The binder, an antibody Fv, covers a helical surface of the exodeoxyribonuclease 7 small subunit from Dialister, where hydrophobic side chains lie among charged ones. All structures and outcomes here are computed, so they are plausible predictions that no measurement has verified.

Target: MMEKKFEDCMEELSSVVSQLQKEETPLEEMLVQYKKGTEAAMACLTILKETERDIHDISVEIEKLIQQGEETRDKRNNGK

Starting design: VH: EVQLVESGGGLVQPGGSLRLSCAASGYTLSDYAMHWVRQAPGKGLEWVGYNSLYFSVTNYNEKFKGRFTISSDKSKNTAYLQMNSLRAEDTAVYYCSRLEFFFIFDYWGQGTLVTVSS VL: DIQMTQSPSSLSASVGDRVTITCRASQAITSFLAWYQQKPGKAPKLLIYSASTLQTGVPSRFSGSGSGTDFTLTISSLQPEDFATYYCQEMLYGTSTFGQGTKVEIK

Numbering runs sequentially along each chain. Binder residues are marked VH or VL, and unmarked residues belong to the target. Each variant is made from the reference, the best design so far, and compared with it.

Problem: VH L99 packs against T38 and M42, and VL M91 against M42. Does the variant with VH L99G and VL M91Y bind less or more avidly than the starting design?

Solution: Less avidly, the model predicts, and it cannot place the binder reliably. Glycine may leave a cavity beside M42, or tyrosine may crowd it. Both mutations are dropped.

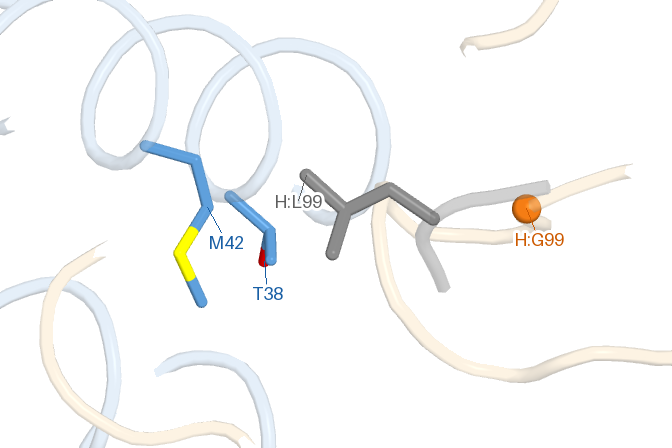
VH L99G beside T38 and M42, with the old side chain in gray, the new in orange and target residues in blue. Throughout, dashed lines are the polar contacts of just the one model drawn; the text follows the consensus of the predictions, so the two can differ.

Problem: VL L92 has no lasting contact with the target. Up, down or flat: how does VL L92Y affect binding?

Solution: Flat, as modelled. Tyrosine packs against I55 and hydrogen-bonds to S59, while E39 swaps its hydrogen bond with VH A33 for one with VH S52. The added contacts bring no clear gain, so leucine stays.

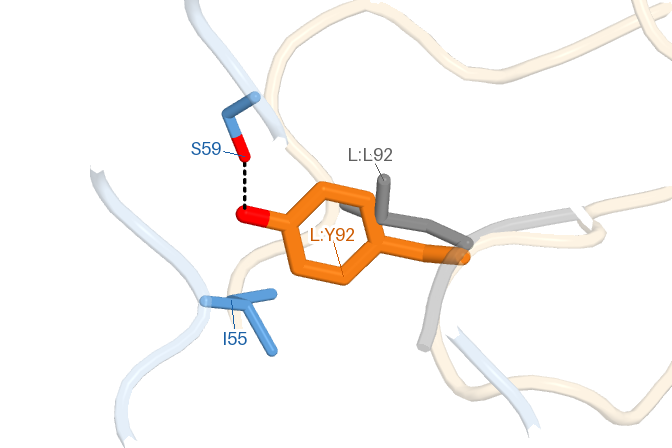
VL L92Y with I55 and S59.

Problem: VH V57 rests against T46 and I47. Does VH V57L improve binding?

Solution: Yes, an improvement is predicted, and this variant becomes the reference. Leucine keeps I47 and trades T46 for K5 and A43. Its longer reach probably fills this patch better, although VH Y50 loses a hydrogen bond to the M42 backbone.

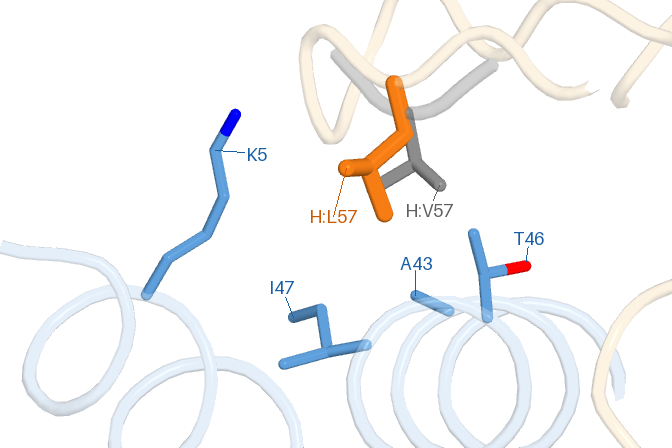
VH V57L among K5, A43, T46 and I47.

Problem: VH L99 contacts T38 and M42, and VL Y93 contacts I55. True or false: VH L99H with VL Y93E makes a weaker binder.

Solution: True, it is predicted to be weaker, with no dependable binding orientation. Each mutation puts a more polar group against a hydrophobic partner, so either could be responsible. Neither is kept.

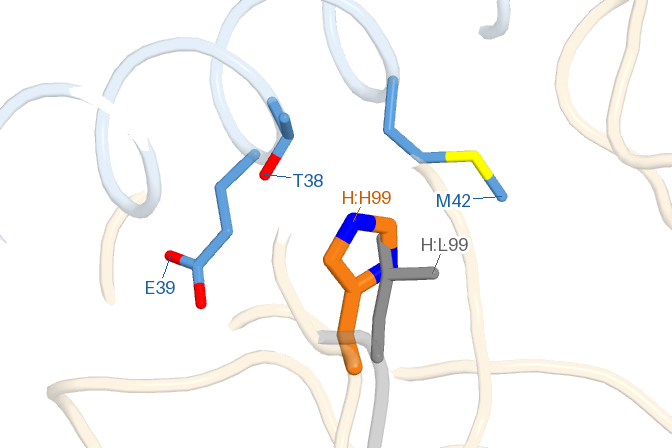
VH L99H near T38, E39 and M42.

Problem: VH H35 only grazes M42, while VL T53 lies against R73. Does the variant with VH H35F and VL T53Y retain less affinity than the reference?

Solution: Yes, its expected affinity is lower, and it is set aside. Phenylalanine packs against M42, but tyrosine finds no stable partner. Around E39, VH A33 trades its backbone hydrogen bond for packing, and VH S52 gains a hydrogen bond. The cost cannot be assigned to either mutation alone.

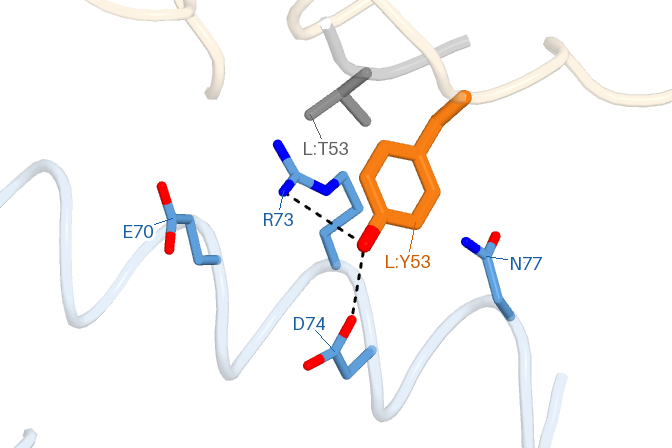
VL T53Y near E70, R73, D74 and N77.

Problem: VH F55 nestles among C9, E12, E39, A40 and A43. Does the VH F55L variant bind less or more avidly than the reference?

Solution: Far less avidly, by prediction, and its position on the target becomes uncertain. Leucine is hydrophobic too, but probably lacks the breadth to fill this pocket between helices. Phenylalanine stays.

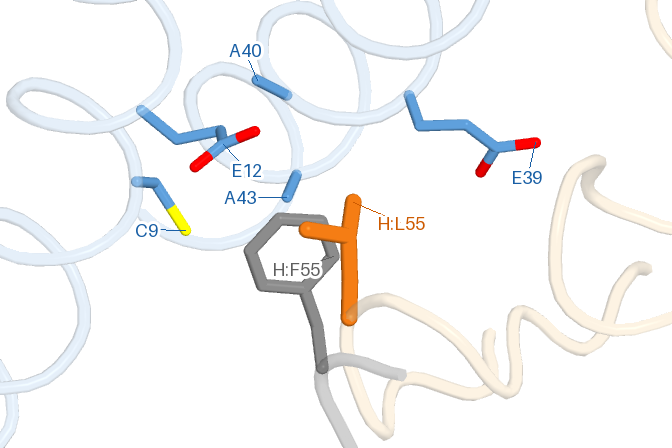
VH F55L with C9, E12, E39, A40 and A43.

Problem: VH L57 touches K5, A43 and I47, and VL T95 touches K49. Up, down or flat: what do VH L57S and VL T95Q together do to binding?

Solution: Sharply down in the model, which yields no trustworthy complex. Small, polar serine plausibly leaves the hydrophobic patch uncovered, though glutamine may share the blame. The reference stands.

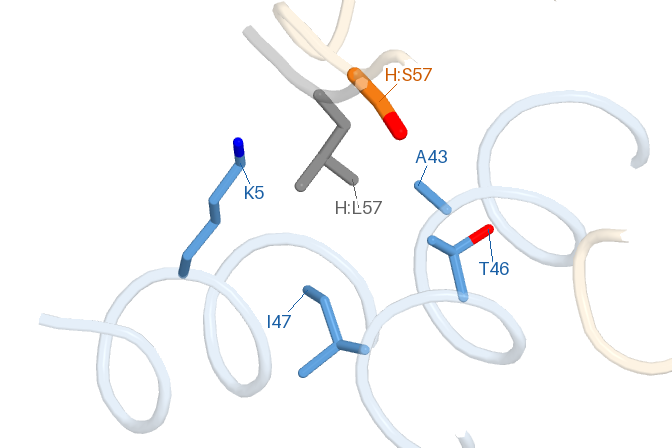
VH L57S beside K5, A43, T46 and I47.

Problem: VH F101 packs against Y34 and K35, and VL F32 against I62 and I66. Does combining VH F101E with VL F32L improve binding?

Solution: Yes, the predicted improvement is large, and both mutations enter the reference. Glutamate keeps Y34 and leucine keeps I66. VH F103 now reaches I62, and backbone hydrogen bonds form from VH F55 to K5 and from VH F102 to T38. Removing two rings may let the loops settle better, but the credit belongs to the pair.

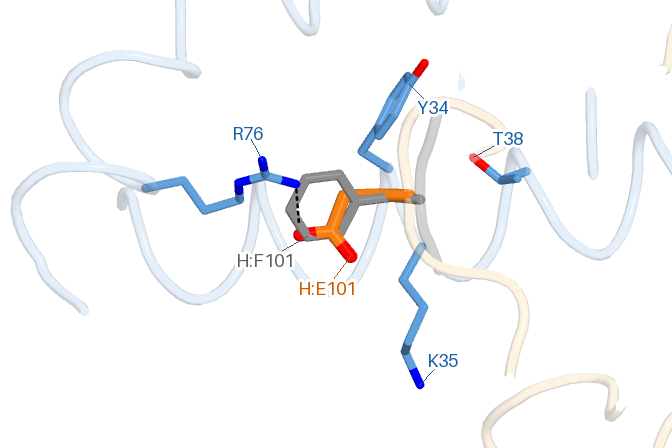
VH F101E with Y34, K35, T38 and R76.

Problem: VH F103 sits against T38, A41 and I62. True or false: VH F103Y weakens binding.

Solution: True, modelled binding becomes much weaker, and the mutation is rejected. Tyrosine keeps only T38. Its hydroxyl probably finds neither room nor a polar partner in this hydrophobic niche.

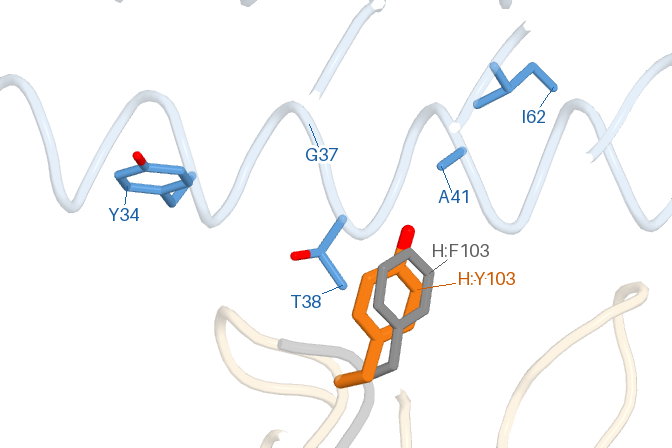
VH F103Y among Y34, G37, T38, A41 and I62.

Problem: In the present reference, VH L57 contacts K5, A43, T46 and I47. Does the VH L57F variant retain less affinity?

Solution: Yes, it is computed to retain less, so leucine stays. The ring keeps A43, T46 and I47 but loses K5, suggesting a poorer match in shape. A new salt bridge between VH E101 and R73 does not compensate.

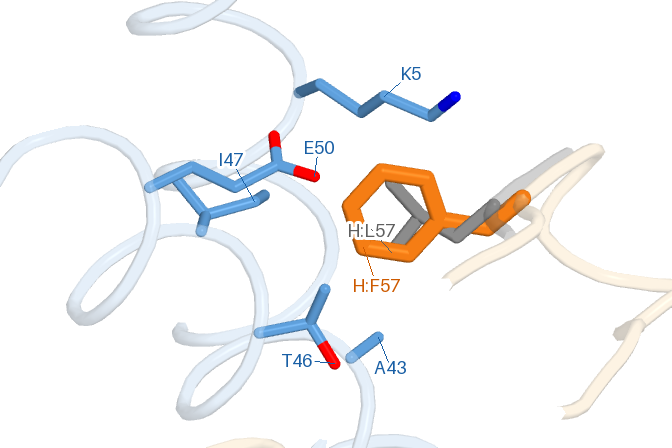
VH L57F with K5, A43, T46, I47 and E50.

Problem: VH E101 leans on Y34. Does the VH E101V variant bind less or more avidly than the reference?

Solution: Less avidly, according to the prediction, and glutamate remains. Valine touches Y34 and K35, and VL L32 gains I62, but VH F55 loses its backbone hydrogen bond to K5. With K35 and R73 nearby, a negative charge probably suits this spot better than a hydrophobic group.

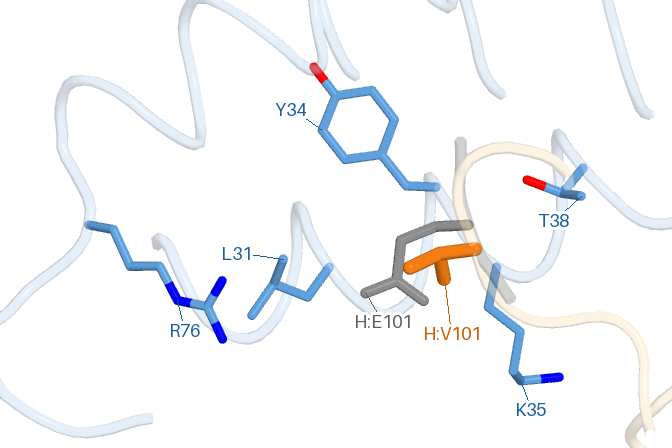
VH E101V near L31, Y34, K35, T38 and R76.

Problem: VH F102 packs against Y34 and G69, and its backbone hydrogen-bonds to T38. Up, down or flat: how does VH F102G affect binding?

Solution: Predicted binding goes up, making this the reference. Glycine gives up the packing but keeps the hydrogen bond. VH E101 gains a salt bridge and a backbone hydrogen bond with R73, and VH F103 reaches M42. The extra room or flexibility likely helps these neighbours fit.

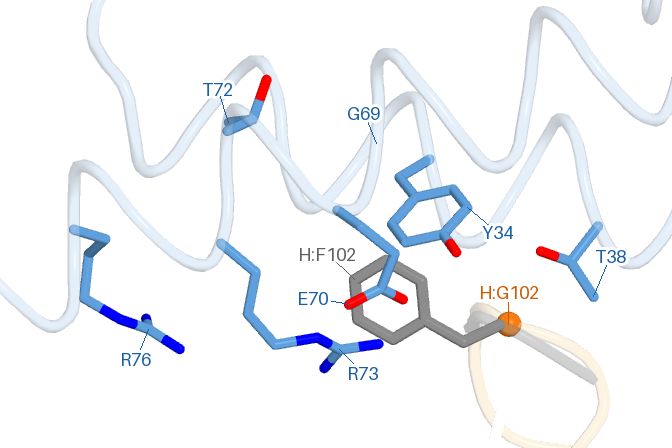
VH F102G with Y34, T38, G69, E70, T72, R73 and R76.

Problem: VH L57 now lies against K5, A43 and I47. Is VH L57W an improvement?

Solution: No, the model predicts a large regression, and the variant is discarded. Tryptophan keeps those partners and adds T46, but backbone hydrogen bonds vanish from VH F55 and VH S56 to K5, and from VH D31 to K35. Its bulk probably pushes the loops out of position.

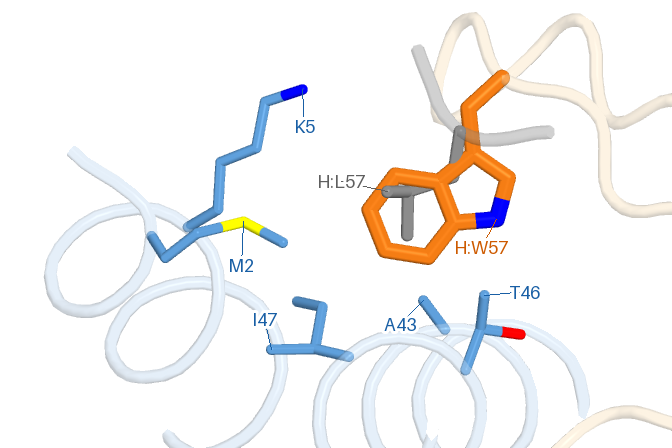
VH L57W beside M2, K5, A43, T46 and I47.

Problem: The backbone of VH A33 hydrogen-bonds to E39, while VL Y49 packs against and hydrogen-bonds to E70 and R73. True or false: VH A33S with VL Y49F makes a weaker binder.

Solution: False; predicted binding barely shifts, and the reference is unchanged. Serine adds a hydrogen bond to E39, while phenylalanine keeps only the packing against E70. Backbone hydrogen bonds from VH D31 to K35 and VH E101 to R73 also disappear. Gains and losses may cancel.

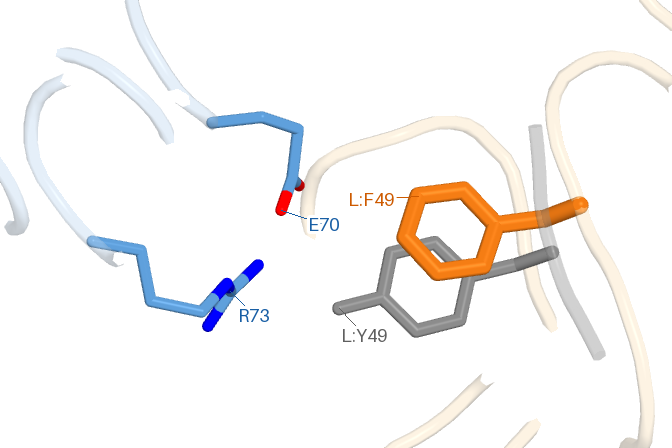
VL Y49F with E70 and R73.

Problem: VH L99 covers T38 and M42. Does the VH L99F variant retain less affinity than the reference?

Solution: No, expected affinity is about the same, so leucine stays. The ring keeps both partners, suggesting room for a larger hydrophobic group. VH G102 gains a backbone hydrogen bond to Y34 and VH F103 reaches L45, but VH Y54 leaves E12 and VL Y49 loses its hydrogen bond to R73.

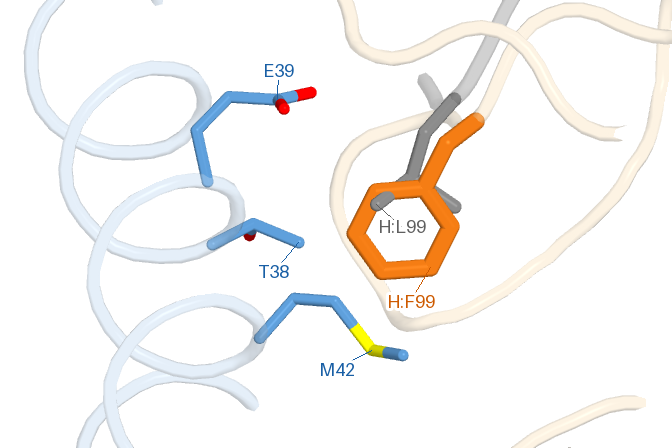
VH L99F beside T38, E39 and M42.

Problem: VH F55 packs against C9, E39, A40 and A43, and its backbone hydrogen-bonds to K5. Does the VH F55M variant bind less or more avidly than the reference?

Solution: Less avidly in the model, so it is not adopted. Methionine keeps the packing partners but loses the bond to K5, and VH D31, VL Y49 and VL T95 also lose contacts, despite gains at VH S52 and VH Y54. As with leucine, an aliphatic side chain seems a poor substitute for the flat ring.

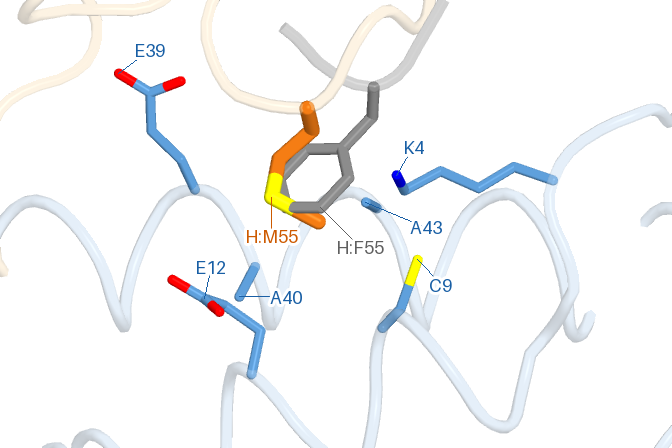
VH F55M with K4, C9, E12, E39, A40 and A43.

The best design overall carries VH V57L, VH F101E, VH F102G and VL F32L. It is predicted to bind far better than the starting design, and its interface is modelled with confidence.

Final design: VH: EVQLVESGGGLVQPGGSLRLSCAASGYTLSDYAMHWVRQAPGKGLEWVGYNSLYFSLTNYNEKFKGRFTISSDKSKNTAYLQMNSLRAEDTAVYYCSRLEEGFIFDYWGQGTLVTVSS VL: DIQMTQSPSSLSASVGDRVTITCRASQAITSLLAWYQQKPGKAPKLLIYSASTLQTGVPSRFSGSGSGTDFTLTISSLQPEDFATYYCQEMLYGTSTFGQGTKVEIK

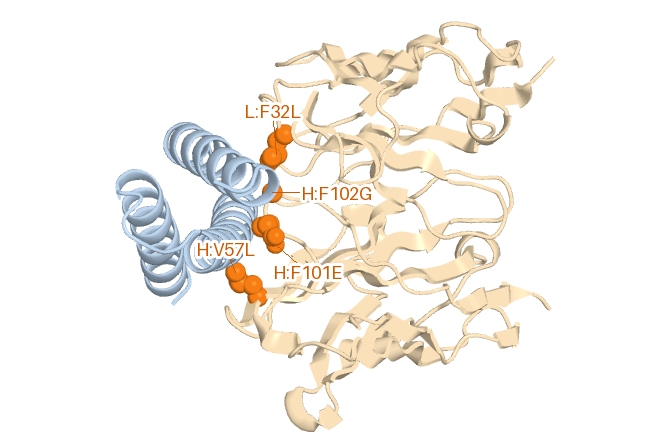
The whole final complex, with the target in pale blue, the binder in pale orange and side chains that differ from the start as orange spheres.

The predictions favor closely fitted hydrophobic side chains at the core of this interface: phenylalanine at VH 55 against C9, A40 and A43, phenylalanine at VH 103 against A41, M42, I62 and I66, and leucine at VH 57 against A43 and I47. At VH 99, leucine or phenylalanine can cover T38 and M42. Toward the edge, they favor glutamate at VH 101 facing R73 and glycine at VH 102, with backbone hydrogen bonds to K5 and T38 preserved. Leucine at VL 32 accompanies these gains but is never tested alone.

They argue against leucine or methionine at VH 55, aromatic rings at VH 57, valine at VH 101 and an added hydroxyl at VH 103. Small or polar residues at VH 57 and VH 99 also look unfavorable, though these appear only alongside other mutations. In these models, extra contacts alone do not ensure better binding, and a smaller side chain can help when it lets its neighbours fit.